# Substitutions in a minibinder against an archaeal peptidase A2 domain-containing protein

The target is a peptidase A2 domain-containing protein from Candidatus Woesearchaeota archaeon.

Target sequence: MDLDYSKKEPIVFPYKHQDIYVKGKLEKVLRPMALVGVKKQNFKMNALIDTGSDRTISFLNPFGYQFGVGDTIEGEPDELRGLTGTEKAFPTHMDIWIGEHRLNVPIFWVTRPFKINEDYEMILGRKIIFDNFDVLFRQKEKKVYFYKI

Starting minibinder: MTEEEKEDLENIRKYFEDKKKLYLKFKKENGGVSDEEKLEWIEIILTGLLVFMRSGFYAEVAKMALDVIKEILK

All structures and binding outcomes here were computed rather than measured.

## D8N + F52Q

Introducing D8N + F52Q sharply lowered predicted binding. Binder D8 had formed a salt bridge with target K40, while F52 rested against target P62 and Q66. This candidate removed both a charge and an aromatic ring, and could not be placed reliably on the target. Either loss might have been responsible.

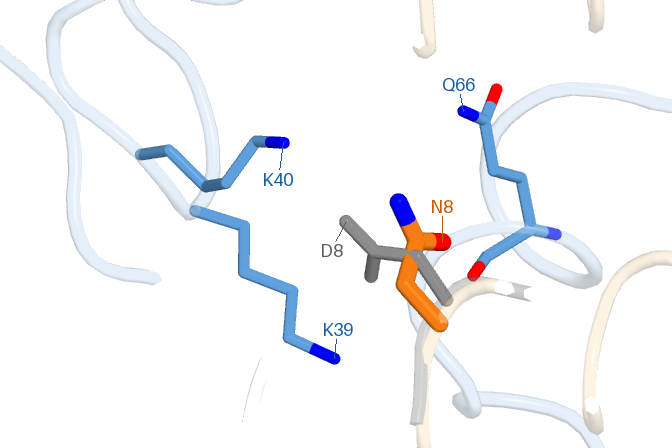
D8N overlaid on the earlier pose near target K39, K40 and Q66, with the old side chain gray, the new one orange and target residues blue. Each close-up shows one of several predicted models, with close polar atoms joined by dashes; only those that persist from model to model count as bonds in the text.

## V51I

What V51I did, basically, was greatly reduce predicted binding. Binder V51 had nestled among target P62, F63 and F114. Isoleucine is also hydrophobic and only one carbon larger, yet no dependable complex emerged, suggesting little spare room there.

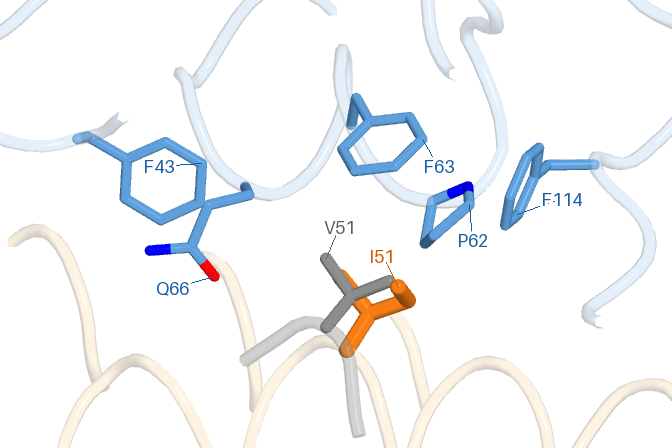
V51I among target P62, F63 and F114.

## E4A + D8T

Per the model, E4A + D8T greatly boosted affinity. In the binder's first helix, E4 had leaned on target K40, whereas alanine only grazed K40 and Q41. Position 8 traded its K40 salt bridge for a hydrogen bond to target Q41 and contact with Q66. Threonine's hydroxyl and methyl plausibly suited these neutral neighbors. The pair entered the working design.

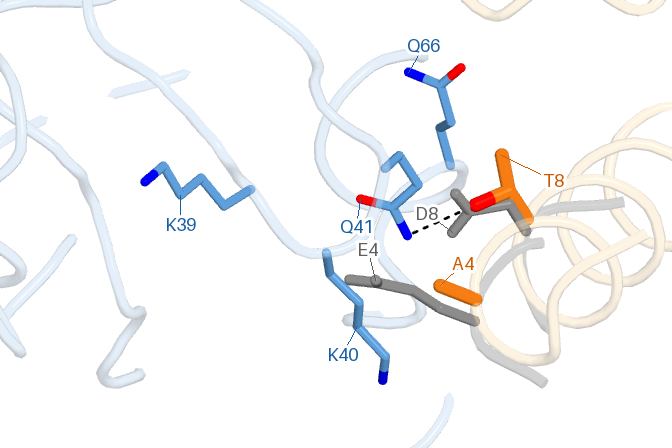
E4A + D8T beside target K40, Q41 and Q66.

## E7A + R54K

The E7A + R54K candidate's predicted affinity sank far below the working design's, with no trustworthy pose. Binder E7 had been salt-bridged to target K40. R54, in the second helix, had touched target F43, hydrogen-bonded to the K44 backbone and paired with E121. Lysine keeps the charge but lacks arginine's broad hydrogen-bonding group, though losing E7 could also explain the drop.

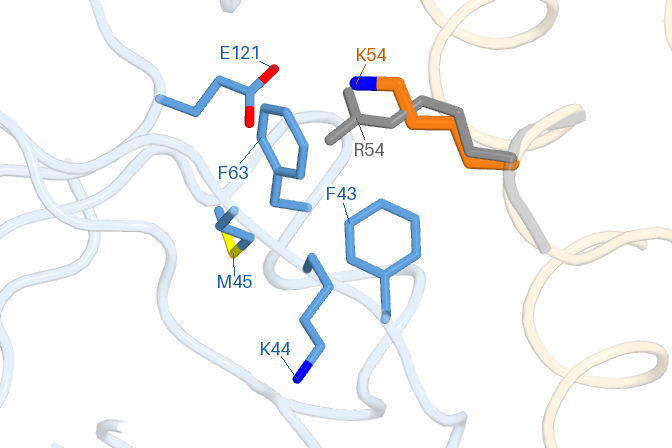
R54K overlaid on the earlier pose near target F43, K44 and E121.

## T8S + F52S

T8S + F52S on the binder sent predicted binding steeply down. Serine removed the methyl from T8, which had met target Q41 and Q66, and the ring from F52, which had covered P62 and Q66. The pose became uncertain, perhaps through lost packing at either site.

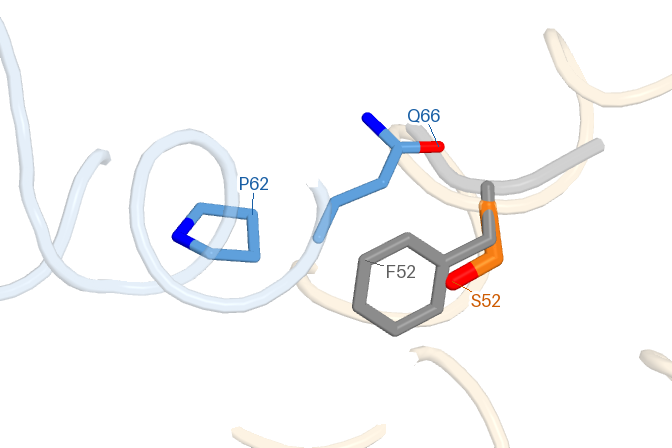
F52S overlaid on the earlier pose beside target P62 and Q66.

## E43Y + R54H

With E43Y + R54H, the computed verdict was severe impairment, and no convincing complex formed. Binder E43 had only brushed target K115. Histidine, shorter than arginine and mostly uncharged, would struggle to reproduce R54's bonds to target K44 and E121. That made R54H the likelier culprit, although it was never tested alone.

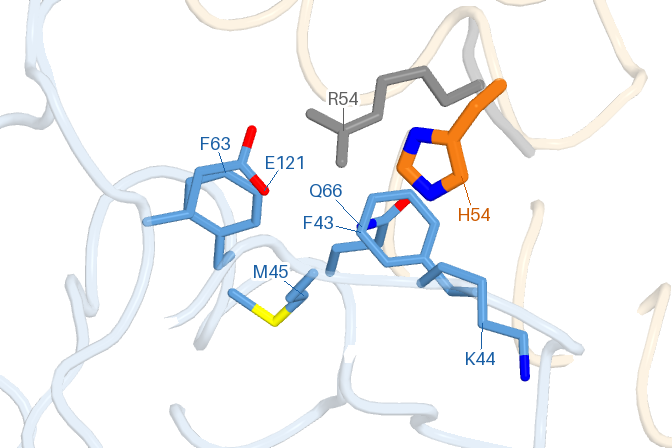
R54H overlaid on the earlier pose near target F43, K44 and E121.

## A4E

Introducing A4E raised predicted binding. Where alanine had skimmed target K40 and Q41, the restored glutamate lay against K40. No salt bridge appeared, but its length and negative charge probably suited the lysine. The working design kept E4 and now differed from the start only by D8T, so that substitution accounted for the earlier gain.

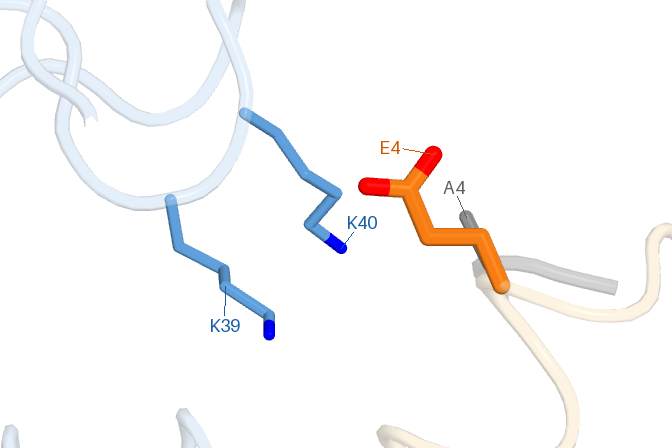
A4E beside target K39 and K40.

## S55L

S55L cut predicted binding drastically. Binder S55 had hydrogen-bonded to target Q66, while leucine could only press against Q66 and F43. Binder T8 and I12 also lost their hold on Q66, and a new hydrogen bond from binder K19 to target N61 did not compensate. The larger side chain apparently disturbed the fit around Q66.

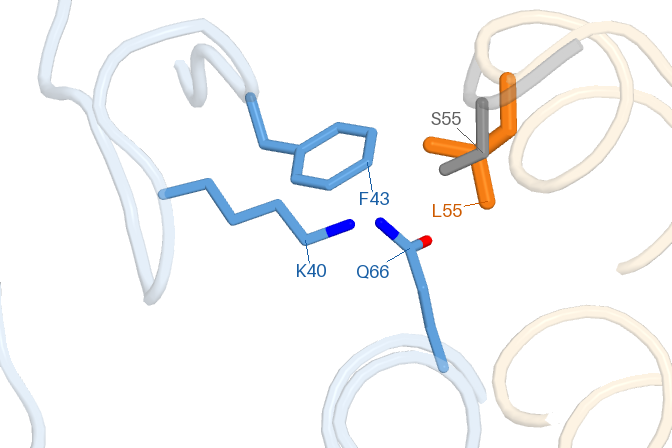
S55L near target F43 and Q66.

## L50F + F52Y

According to the model, L50F + F52Y greatly lowered affinity and left the binder's placement unresolved. Binder L50 had contacted target I116, and F52 had met P62 and Q66. Both side chains grew, one gaining a ring and the other a hydroxyl, so crowding at either site was possible.

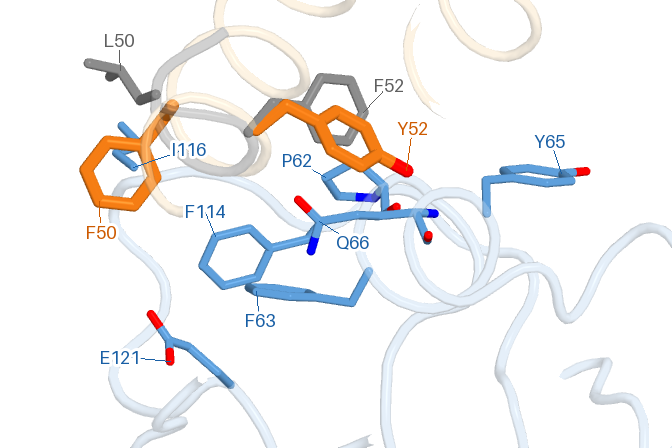
L50F + F52Y overlaid on the earlier pose near target P62, Q66 and I116.

## E4I

The E4I candidate's predicted affinity fell below the working design's. Isoleucine kept the contact with target K40 and added N42, but offered the lysine no opposite charge. Binder T8 gained target F43 while R54 lost it, and T8 and I12 slipped off Q66, suggesting that the interface had shifted.

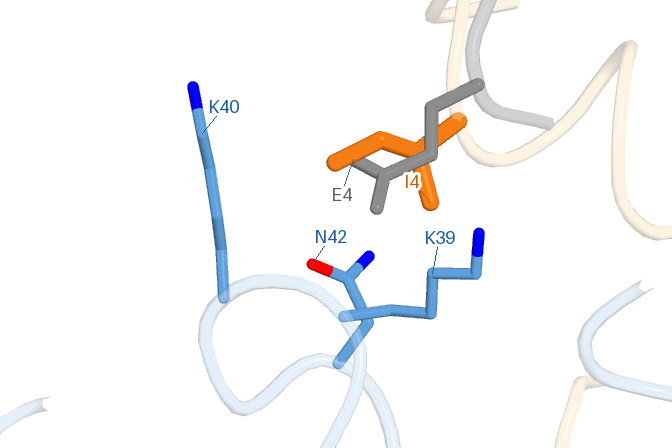
E4I beside target K39, K40 and N42.

## V51E

V51E on the binder brought a large fall in predicted binding, with no credible pose. It put a carboxylate where valine had sat against target P62, F63 and F114. Burying a charge among those nonpolar rings would probably be costly.

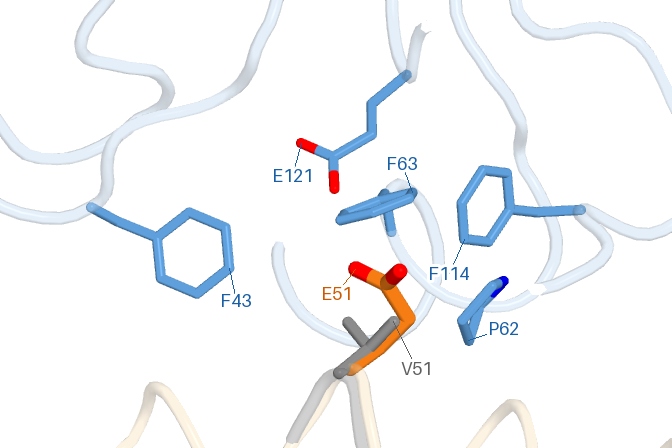
V51E overlaid on the earlier pose among target P62, F63 and F114.

## E4R

For E4R, the modelled verdict was much weaker binding. Binder E4 had rested on target K40, next to K39, and with arginine the complex could not be modelled reliably. Repulsion from the lysines was a plausible cause, consistent with glutamate outperforming both neutral residues tried here.

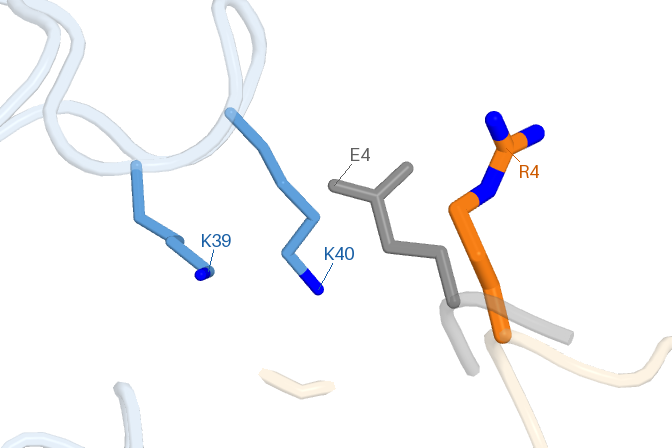
E4R overlaid on the earlier pose near target K39 and K40.

## L50F

Introducing L50F alone lowered predicted binding. Phenylalanine touched target I116 as leucine had, and binder T47 gained contact with I116 too, so the contacts did not explain the decline. It was milder than with L50F + F52Y, hinting that tyrosine had added its own penalty.

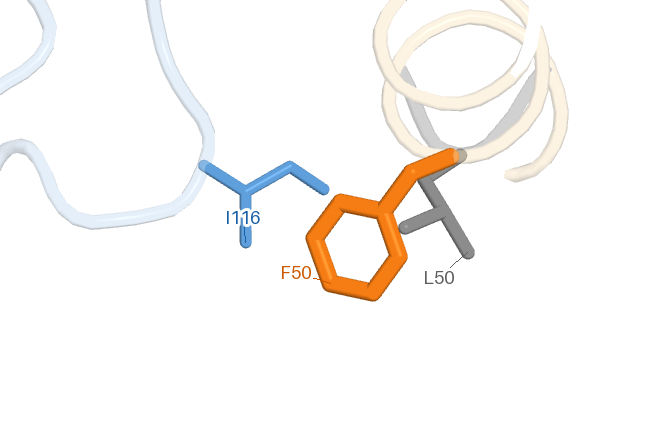
L50F beside target I116.

## T47S

T47S reduced predicted binding dramatically. Binder T47 had lain against target F114, and serine yielded no well-defined complex. Since the two differ only by a methyl group, that small nonpolar surface probably mattered against the aromatic ring.

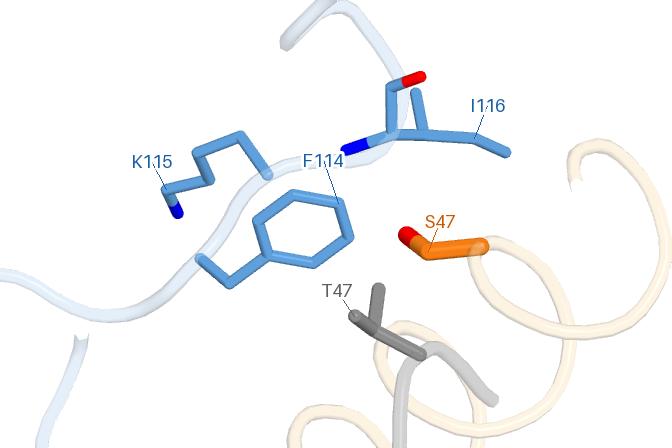
T47S near target F114, K115 and I116.

## S55I

Per the model, S55I substantially weakened affinity. Isoleucine touched target F43 but gave up serine's hydrogen bond to Q66. As with leucine, binder T8 and I12 lost Q66 while K19 gained a bond to target N61. Both results suggested that position 55 needed to be small, polar or both.

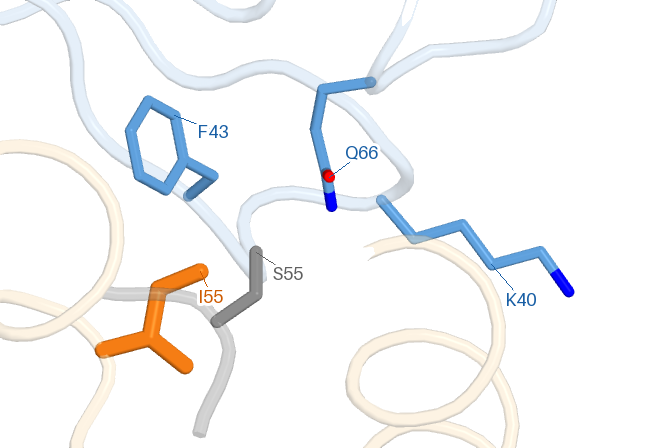
S55I near target F43 and Q66.

## K19R

The K19R candidate's predicted affinity rose above the working design's. Both lysine and arginine at this first-helix position made only glancing contact with target N61, so the contacts offered no clear reason. The substitution was kept.

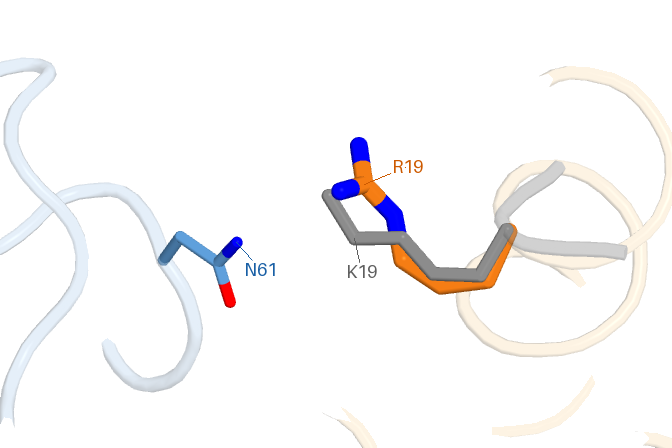
K19R beside target N61.

## The final design

The best design carried D8T + K19R. Its modelled interface was confident, and its predicted binding far exceeded that of the starting minibinder.

Final sequence: MTEEEKETLENIRKYFEDRKKLYLKFKKENGGVSDEEKLEWIEIILTGLLVFMRSGFYAEVAKMALDVIKEILK

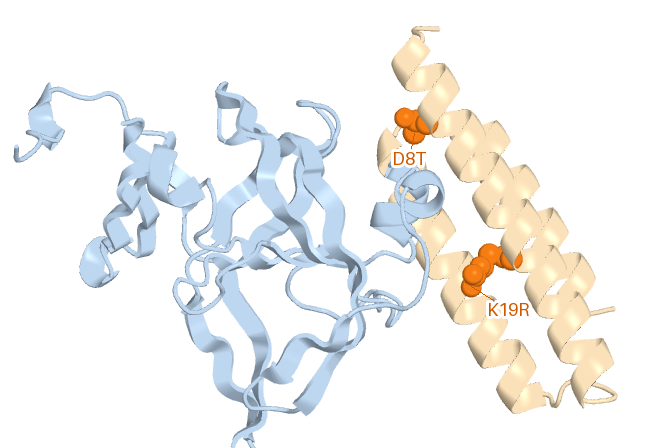
The final complex, with the target pale blue, the binder pale orange and side chains that differ from the start as orange spheres.

## What this target wants

The predictions favored a close nonpolar fit along the binder's second helix: T47 against target F114, L50 against I116, and V51 among P62, F63 and F114. Binder F52 covered target P62 and Q66, and R54 linked F43, the K44 backbone and E121. Both look worth keeping, though they were only replaced alongside other substitutions.

Target Q66 was a hub, taking hydrogen bonds from binder S55 and, through its backbone, N11, with T8 and I12 close against it. Binder Y15 held target N61, P62 and Y65, although N11, I12 and Y15 were never varied. Elsewhere in the first helix, the predictions preferred glutamate at 4 beside target K40, threonine over aspartate at 8, and arginine over lysine at 19.

They disfavored a positive charge at binder position 4, losing the methyl at 47, an aromatic ring at 50, extra bulk or negative charge at 51, and large hydrophobic side chains at 55.